# Side-chain choices in a minibinder against UPF0213 protein FHW74_001338

A phenylalanine, the only aromatic residue of the site, sits on a strand of UPF0213 protein FHW74_001338 from Gammaproteobacteria. Around it, this target offers aliphatic side chains, backbone groups available for hydrogen bonding, and a helix that mixes polar and nonpolar residues.

Target sequence: MNCWFLYLIRTADNRLYTGVTTDTARRLLQHQTGKGARALRGKGALTLVFAQQVGERSQALRIEYRIKQLPKREKERLVAGEIALADLFPDLPAPAIRND

Starting minibinder, 93 residues: MSEAERRIAELEAELRELQRIMRMLERAPNRRRAYEAFRRQIEGKADPRELRKLERAYRRGNERRTRRYWSILGAKRQSAIVAELQALRAELQ

Here is the predicted structure of the unmutated complex.
Amino acid sequence: MNCWFLYLIRTADNRLYTGVTTDTARRLLQHQTGKGARALRGKGALTLVFAQQVGERSQALRIEYRIKQLPKREKERLVAGEIALADLFPDLPAPAIRND
Amino acid sequence: MSEAERRIAELEAELRELQRIMRMLERAPNRRRAYEAFRRQIEGKADPRELRKLERAYRRGNERRTRRYWSILGAKRQSAIVAELQALRAELQ
């Protein structure tokens, strides 16, 4: 249980759902089959539109809380790559591989 | 335009088309045109054994199993596309 992702799912009616998971494909399938979040049941086809590794569980939960509160416009900017999670969370760990 | 930017555009277009196809499949999972479009999107990218399971279910007219298998394959392909998009976008930052 080492590697958590922040993800966004788009519903058929063009809403964005924020979550965290260790396996984005399995979680998407759970949502699509009605075994996931109640908010996503009956929402038609679901599409994974953002996924980024964010670290351990506690960090993922803190990021999830903050991202869920963003206006849809800002979530769309994140999906489009116009802003990065690092722009919103400057303390995100940098990759350990930096050589001089 | 960099190679990464071209690849991002290709992946974004692929994701949009896959999304469109899966919406069509949800309405009519055994409809021939939608099924053939889905096969084209994932052929060469999916595990051949899993693709054969989907194909067998489709040919037998088993709508429940066909929906199960295209849902699994669609979720796996979407996850792979998004992971590659994020990696490429991180390189550009």
């Amino acid at each position: 249980m080492n590697c958590w992702f922040l993800y966004l799912i788009r519903t058929a009616d063009n809403r964005l759902y924020t979550g965290v998971t260790t396996d984005t494909a399995r979680r998407l399938l759970q949502h699509q089959t009605g075994k996931g979040a109640r908010a996503l049941r009956g929402k038609g086809a679901l599409t994974l539109v953002f996924a980024q590794q964010v670290g351990e569980r506690s960090q993922a939960l803190r990021i999830e809380y903050r991202i869920k509160q963003l206006p849809k416009r800002e979530k769309e900017r994140l999906v489009a790559g116009e802003i990065a999670l690092a722009d919103l969370f400057p303390d995100l760990p940098a990759p350990a591989i930096r050589n001089d | 335009m960099s190679e990464a930017e071209r690849r991002i555009a290709e992946l974004e277009a692929e994701l949009r088309e896959l999304q469109r196809i899966m919406r069509m499949l949800e309405r009519a999972p055994n409809r021939r045109r939608a099924y053939e479009a889905f096969r084209r999107q994932i052929e060469g990218k999916a595990d051949p054994r899993e693709l054969r399971k989907l194909e067998r279910a489709y040919r037998r007219g088993n709508e429940r199993r066909t929906r199960r298998y295209w849902s699994i394959l669609g979720a796996k392909r979407q996850s792979a596309i998004v992971a590659e998009l994020q990696a490429l976008r991180a390189e550009l930052q």

Every complex here was modelled, and every outcome is a prediction drawn from those models rather than a measurement. In the starting design, binder helix 4 ran from target A25, L28 and L29 across the strand bearing F50, while binder helix 1 lay beside target G44 and T47. Each trial was compared with the parent sequence, meaning the best design up to that point.

## Trial 1: E12→Q + Q93→M

Binder E12, in helix 1, had no lasting contact with the target, and the terminal Q93 grazed target A84. The binder with E12→Q + Q93→M was a stronger predicted hit than the parent sequence, and both substitutions were carried forward.

Q12 also lacked a steady partner, but M93 settled against target I83. This hydrophobic contact may explain the gain, although neither substitution was tested alone.

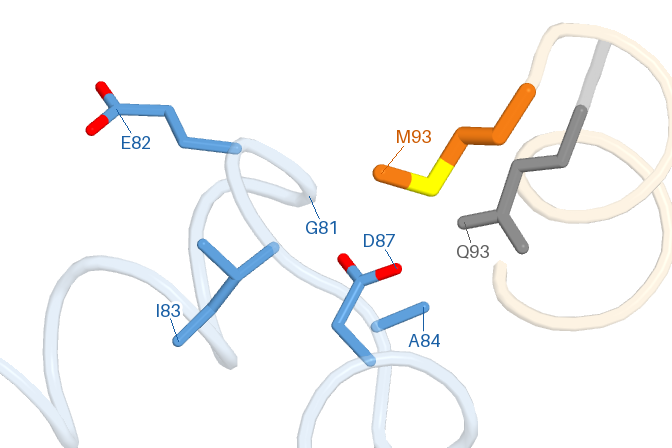
Q93→M near target I83 and A84, with the old side chain gray, the new one orange and target residues blue. The close-ups each come from a single predicted structure, whose polar contacts are dashed; some don't hold up in repeat predictions, and the text doesn't count them.

## Trial 2: A75→Y

Binder A75, in helix 4, rested its methyl group on target A25. In a word, the prediction for A75→Y was worse, so alanine stayed. The variant could not be placed reliably on the target. A tyrosine ring probably needs more room than these closely apposed helices allow.

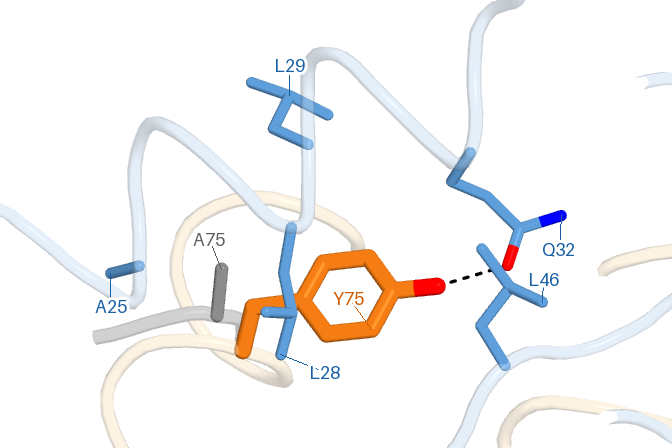
A75→Y near target A25, L28 and L29.

## Trial 3: S71→E + R89→H

In binder helix 4, S71 brushed target L29, and R89 hydrogen-bonded to the backbone of target V79. Introducing S71→E + R89→H decreased predicted affinity, and the pair was dropped.

The new contacts were uncertain. Histidine, shorter than arginine and usually neutral, may not reach that backbone, but the added negative charge at binder position 71 could also have mattered.

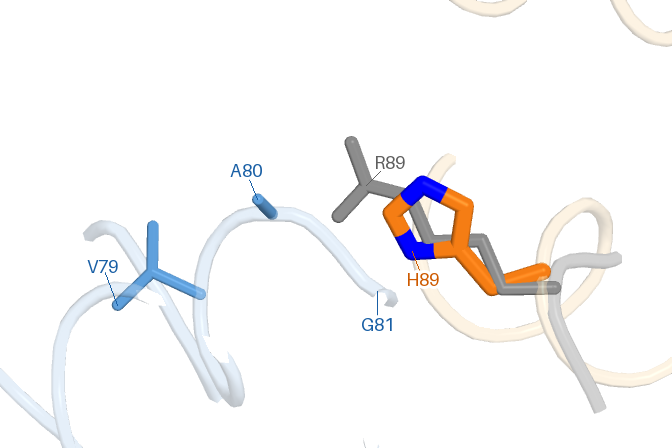
R89→H near target V79, A80 and G81.

## Trial 4: L15→V + R23→W

Binder L15 and R23, both in helix 1, made glancing contact with target L48 and A45, respectively. The L15→V + R23→W variant was predicted to perform far worse than the parent sequence and was set aside.

No dependable binding geometry emerged, and such light contacts hardly explain so large a loss. Valine's low helix propensity or tryptophan's bulk could have contributed.

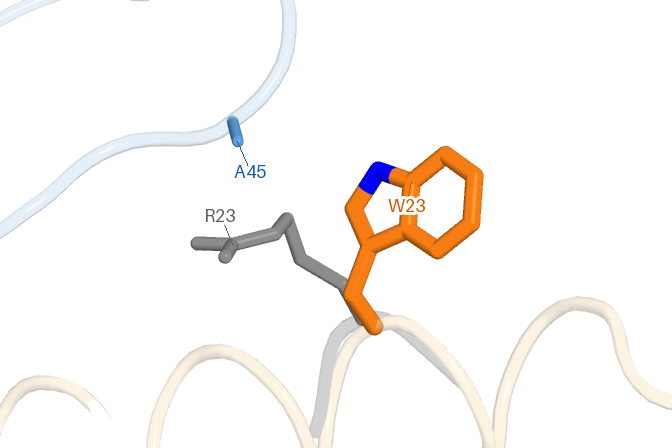
R23→W near target A45, with the variant laid onto the parent's pose.

## Trial 5: Q78→V + Q86→W

Along binder helix 4, Q78 leaned on target L28, while Q86 lay against target F50 and Q52 and hydrogen-bonded to the latter. In this binder, Q78→V + Q86→W reduced predicted binding, so both glutamines stayed.

The modelled arrangement was unreliable. Valine lacks glutamine's reach and tryptophan cannot reproduce its amide, so either might have spoiled the fit.

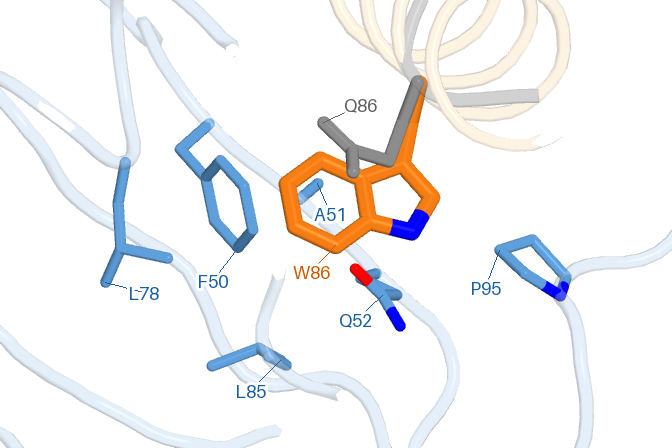
Q86→W near target F50, A51 and Q52, with the variant superimposed on the parent's pose.

## Trial 6: A75→V

This substitution added two methyl groups to binder A75, which sat against target A25. The models suggested that the A75→V variant bound far less strongly than the parent sequence, and it was discarded.

Its contacts could not be assigned with confidence. Together with the tyrosine result, this suggests a space too tight for even modest growth, and valine's branching near the backbone also suits helices poorly.

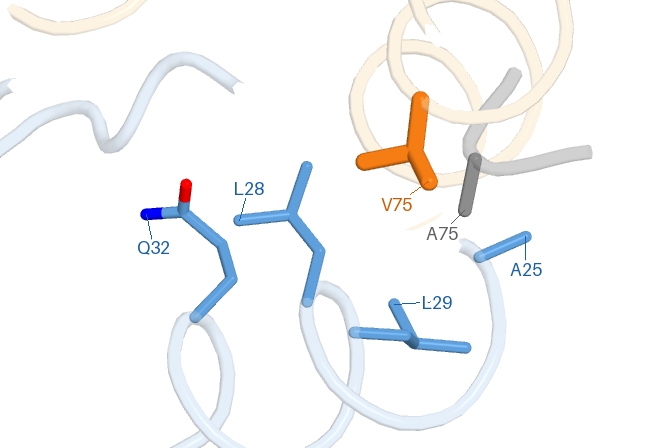
A75→V near target A25, L28 and L29.

## Trial 7: S79→E + E91→K

In binder helix 4, S79 nestled against target T24 and A25 and hydrogen-bonded to T24, whereas E91 had no steady target partner. The binder with S79→E + E91→K was a weaker predicted hit than the parent sequence and was not kept.

Its placement was uncertain. Glutamate may be too long for serine's niche, though the charge reversal at binder position 91 cannot be excluded.

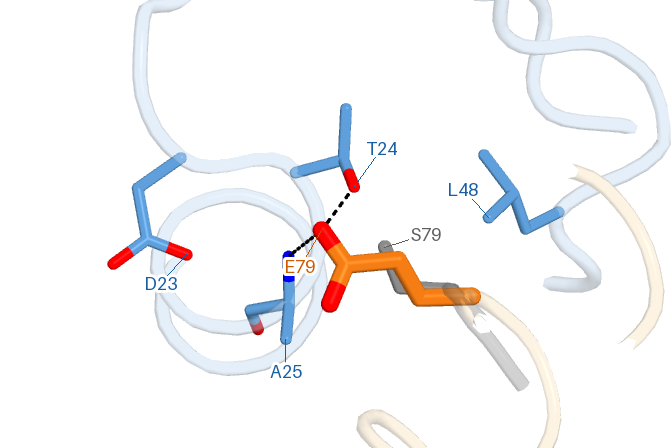
S79→E near target D23, T24 and A25.

## Trial 8: Q19→D + K76→Y

Binder Q19, in helix 1, contacted target T47, and binder K76, in helix 4, contacted target A25. The short verdict on Q19→D + K76→Y was far worse predicted binding, and the parent sequence stood.

No trustworthy complex resulted. Aspartate's short, charged side chain might cover target T47 poorly, or tyrosine might crowd the target helix.

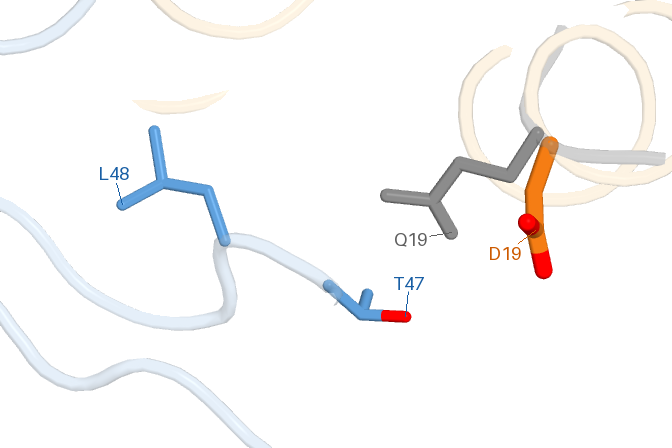
Q19→D near target T47 and L48, with the variant laid onto the parent's pose.

## Trial 9: Q19→L + M93→Y

Binder Q19 rested on target T47, and the terminal M93 on target I83. Introducing Q19→L + M93→Y sharply decreased computed affinity, so neither was retained.

The models left the new contacts unresolved. Leucine removes a polar amide and tyrosine replaces a flexible chain with a rigid ring, and either could be responsible.

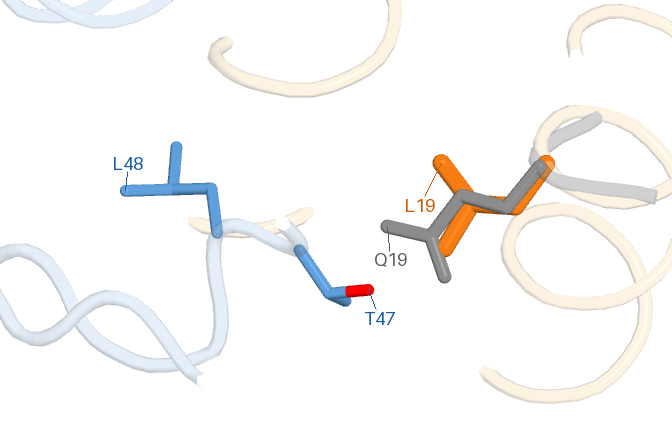
Q19→L near target T47 and L48, with the variant overlaid on the parent's pose.

## Trial 10: Q86→N

Binder Q86 reached target F50 and Q52, forming a hydrogen bond with Q52. Against the target, the Q86→N variant was predicted to perform far worse than the parent sequence, and glutamine stayed.

The variant had no well-defined placement. Asparagine keeps the amide but is one methylene shorter, which suggests that reach matters here, perhaps along with glutamine's greater preference for helices.

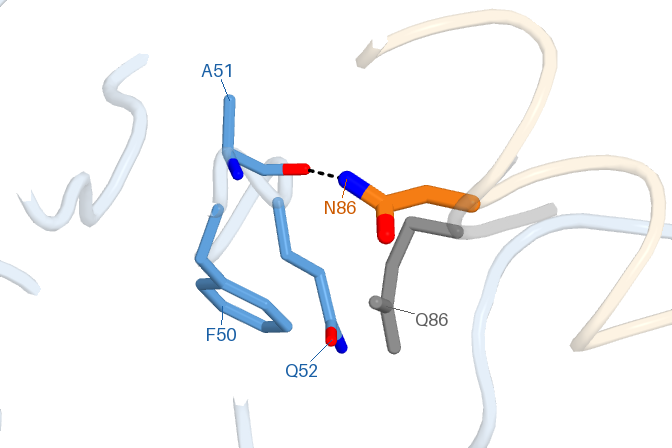
Q86→N near target F50, A51 and Q52.

## Trial 11: S79→L + A90→L

Binder S79 hydrogen-bonded to target T24 and touched A25, while binder A90, further along helix 4, made no persistent contact. In this binder, S79→L + A90→L greatly reduced modelled binding, and both were dropped.

No reliable contacts could be read. Leucine adds bulk and removes the hydroxyl at position 79, a plausible cause, although A90→L may have contributed.

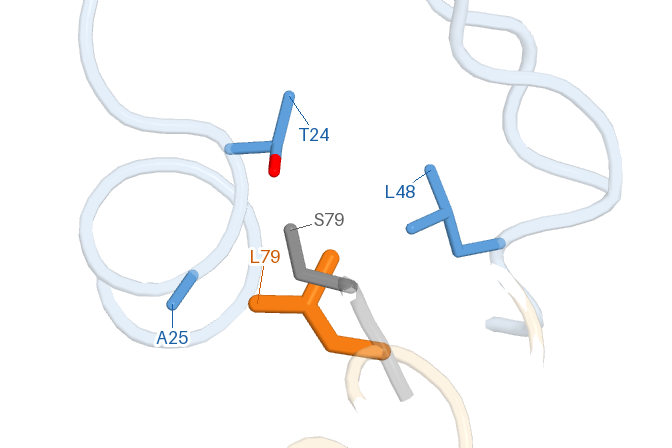
S79→L near target T24, A25 and L48.

## Trial 12: S79→T

Threonine preserved the hydroxyl of binder S79, which bonded to target T24 beside A25, and added a methyl group. The S79→T variant seemed, by prediction, to bind less strongly than the parent sequence, so serine remained.

The bound geometry was uncertain. A hydroxyl alone was apparently insufficient, perhaps because the extra branch crowded the target or strained the binder helix.

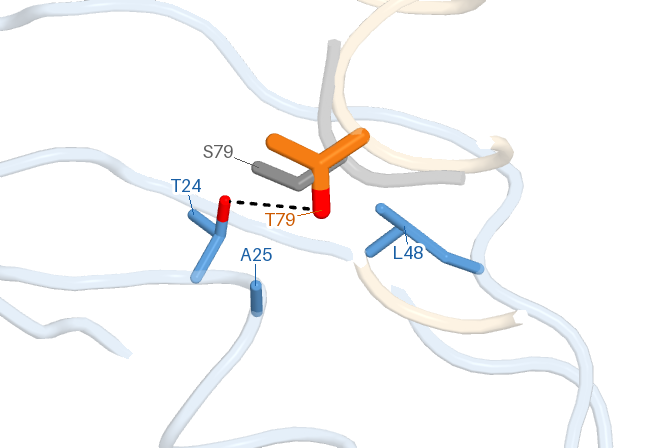
S79→T near target T24, A25 and L48.

## Trial 13: S71→K

Binder S71, in helix 4, only skimmed target L29. The binder with S71→K was a far stronger predicted hit than the parent sequence, and lysine was carried forward.

K71 lightly touched target L29 and Q32, and binder R89 gained a hydrogen bond to the backbone of target A80. Lysine favors helices more than serine does and may have helped seat helix 4 along its length. Its own faint contacts do not explain the size of the gain.

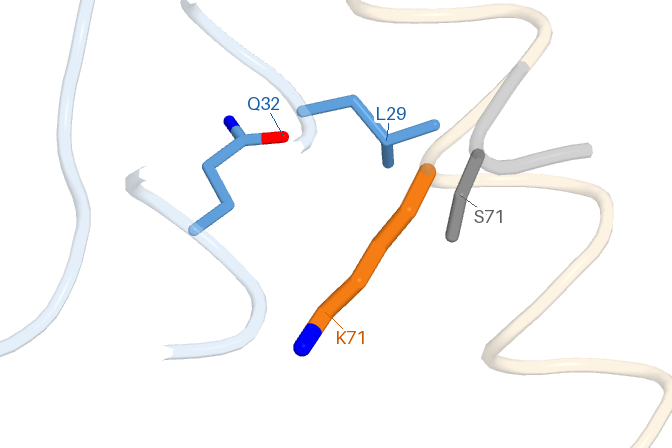
S71→K near target L29 and Q32.

## Trial 14: A75→W

In the new parent sequence, binder A75 fitted against target A25 and L28. Summed up briefly, the prediction for A75→W was far worse, and alanine was kept.

The models gave no convincing placement. Tyrosine, valine and tryptophan differ in shape but are all larger than alanine, making crowding the simplest shared explanation.

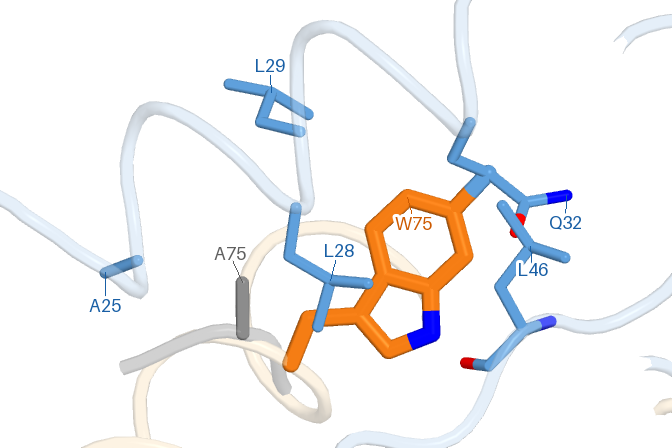
A75→W near target A25, L28 and L29.

## Trial 15: N62→D + Q86→N

Binder N62, in a loop, had no stable target contact, while binder Q86 lay against target F50. Introducing N62→D + Q86→N greatly decreased predicted affinity, and the pair was discarded.

The new contacts were again unclear. Q86→N alone had caused a large predicted loss in trial 10, so it probably contributed, while the effect of N62→D remained unknown.

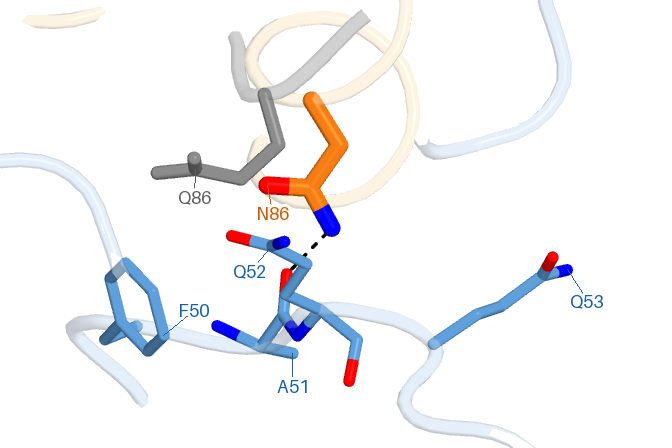
Q86→N near target F50, A51, Q52 and Q53.

## Trial 16: R68→D

Binder R68, in helix 4, did not consistently touch the target. The R68→D variant was computed to perform worse than the parent sequence, so arginine stayed.

D68 had no steady partner either, so contacts do not explain the result. Longer-range electrostatics or a less stable helix are possibilities.

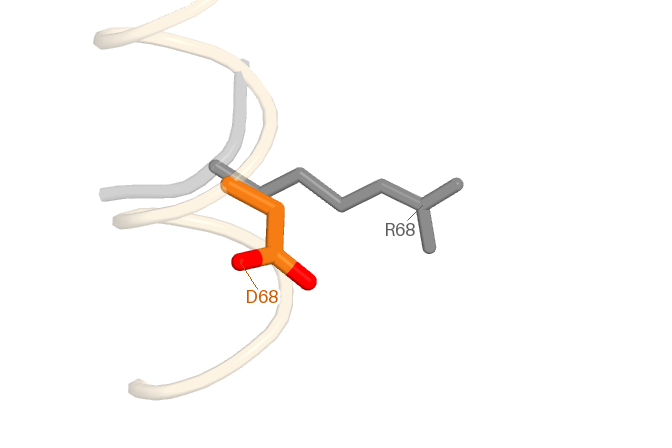
R68→D, with no target residue close enough to be drawn.

## Trial 17: R23→P

Binder R23, in helix 1, now rested against A45 in a target loop. In this binder, R23→P boosted predicted binding and was carried forward.

P23 contacted the same alanine, leaving the gain unexplained by contacts. Proline usually disrupts helices because it lacks a backbone NH, but here a local bend might have suited the target loop.

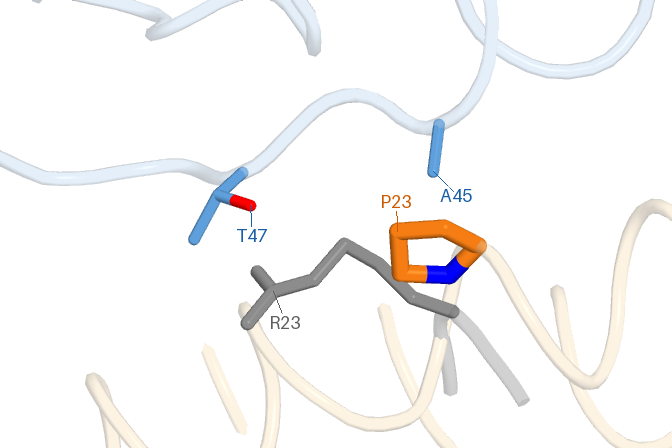
R23→P near target A45 and T47.

## Trial 18: S79→N

Binder S79 still hydrogen-bonded to target T24 and lay against A25. The models indicated that the S79→N variant bound far less strongly than the parent sequence, and it was not kept.

N79 preserved both interactions, so lost contacts cannot account for the drop. Every replacement tried here was larger than serine, suggesting that size matters even when the hydrogen bond survives.

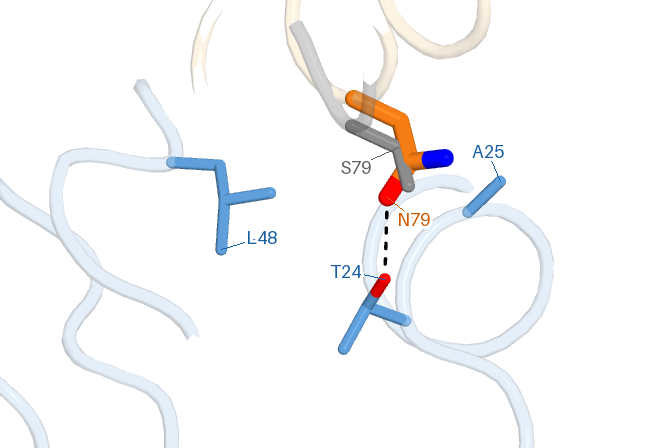
S79→N near target T24, A25 and L48.

## The design with E12→Q + R23→P + S71→K + Q93→M

The best design overall came from trial 17. It was predicted to bind far better than the starting design, with a confidently modelled interface.

Final sequence: MSEAERRIAELQAELRELQRIMPMLERAPNRRRAYEAFRRQIEGKADPRELRKLERAYRRGNERRTRRYWKILGAKRQSAIVAELQALRAELM

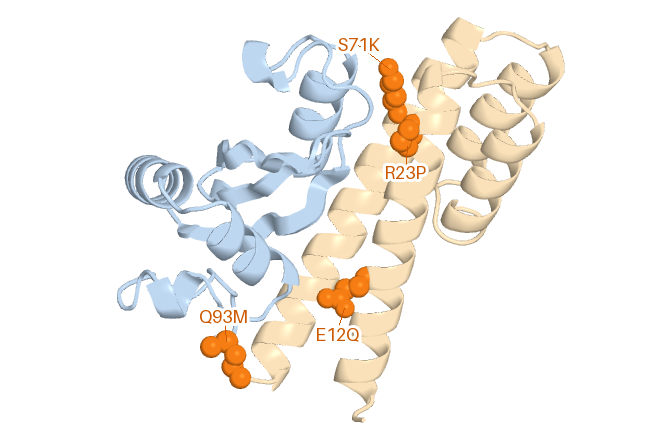
The whole final complex, with the target pale blue, the binder pale orange and side chains that differ from the start as orange spheres.

## What this target wants from a binder

The predictions favor an interface carried by binder helix 4, with small residues facing the target helix: A75 against target A25, L28 and L29, and S79 hydrogen-bonded to target T24. Longer polar side chains suit positions that need reach. Binder Q78 bonded to the backbone of target L48, Q86 met target Q52, and R89 bonded to the backbone of target V79 and A80, though of these only Q86 was varied alone. Binder I72 and V82, never varied, supplied hydrophobic contact with target L29 and the strand around F50, respectively.

At the binder's margins, the predictions favor lysine at 71, proline at 23 and, on evidence from paired substitutions only, glutamine at 19 and methionine at 93. They argue against enlarging positions 75 or 79, shortening Q86, or replacing R68 with aspartate.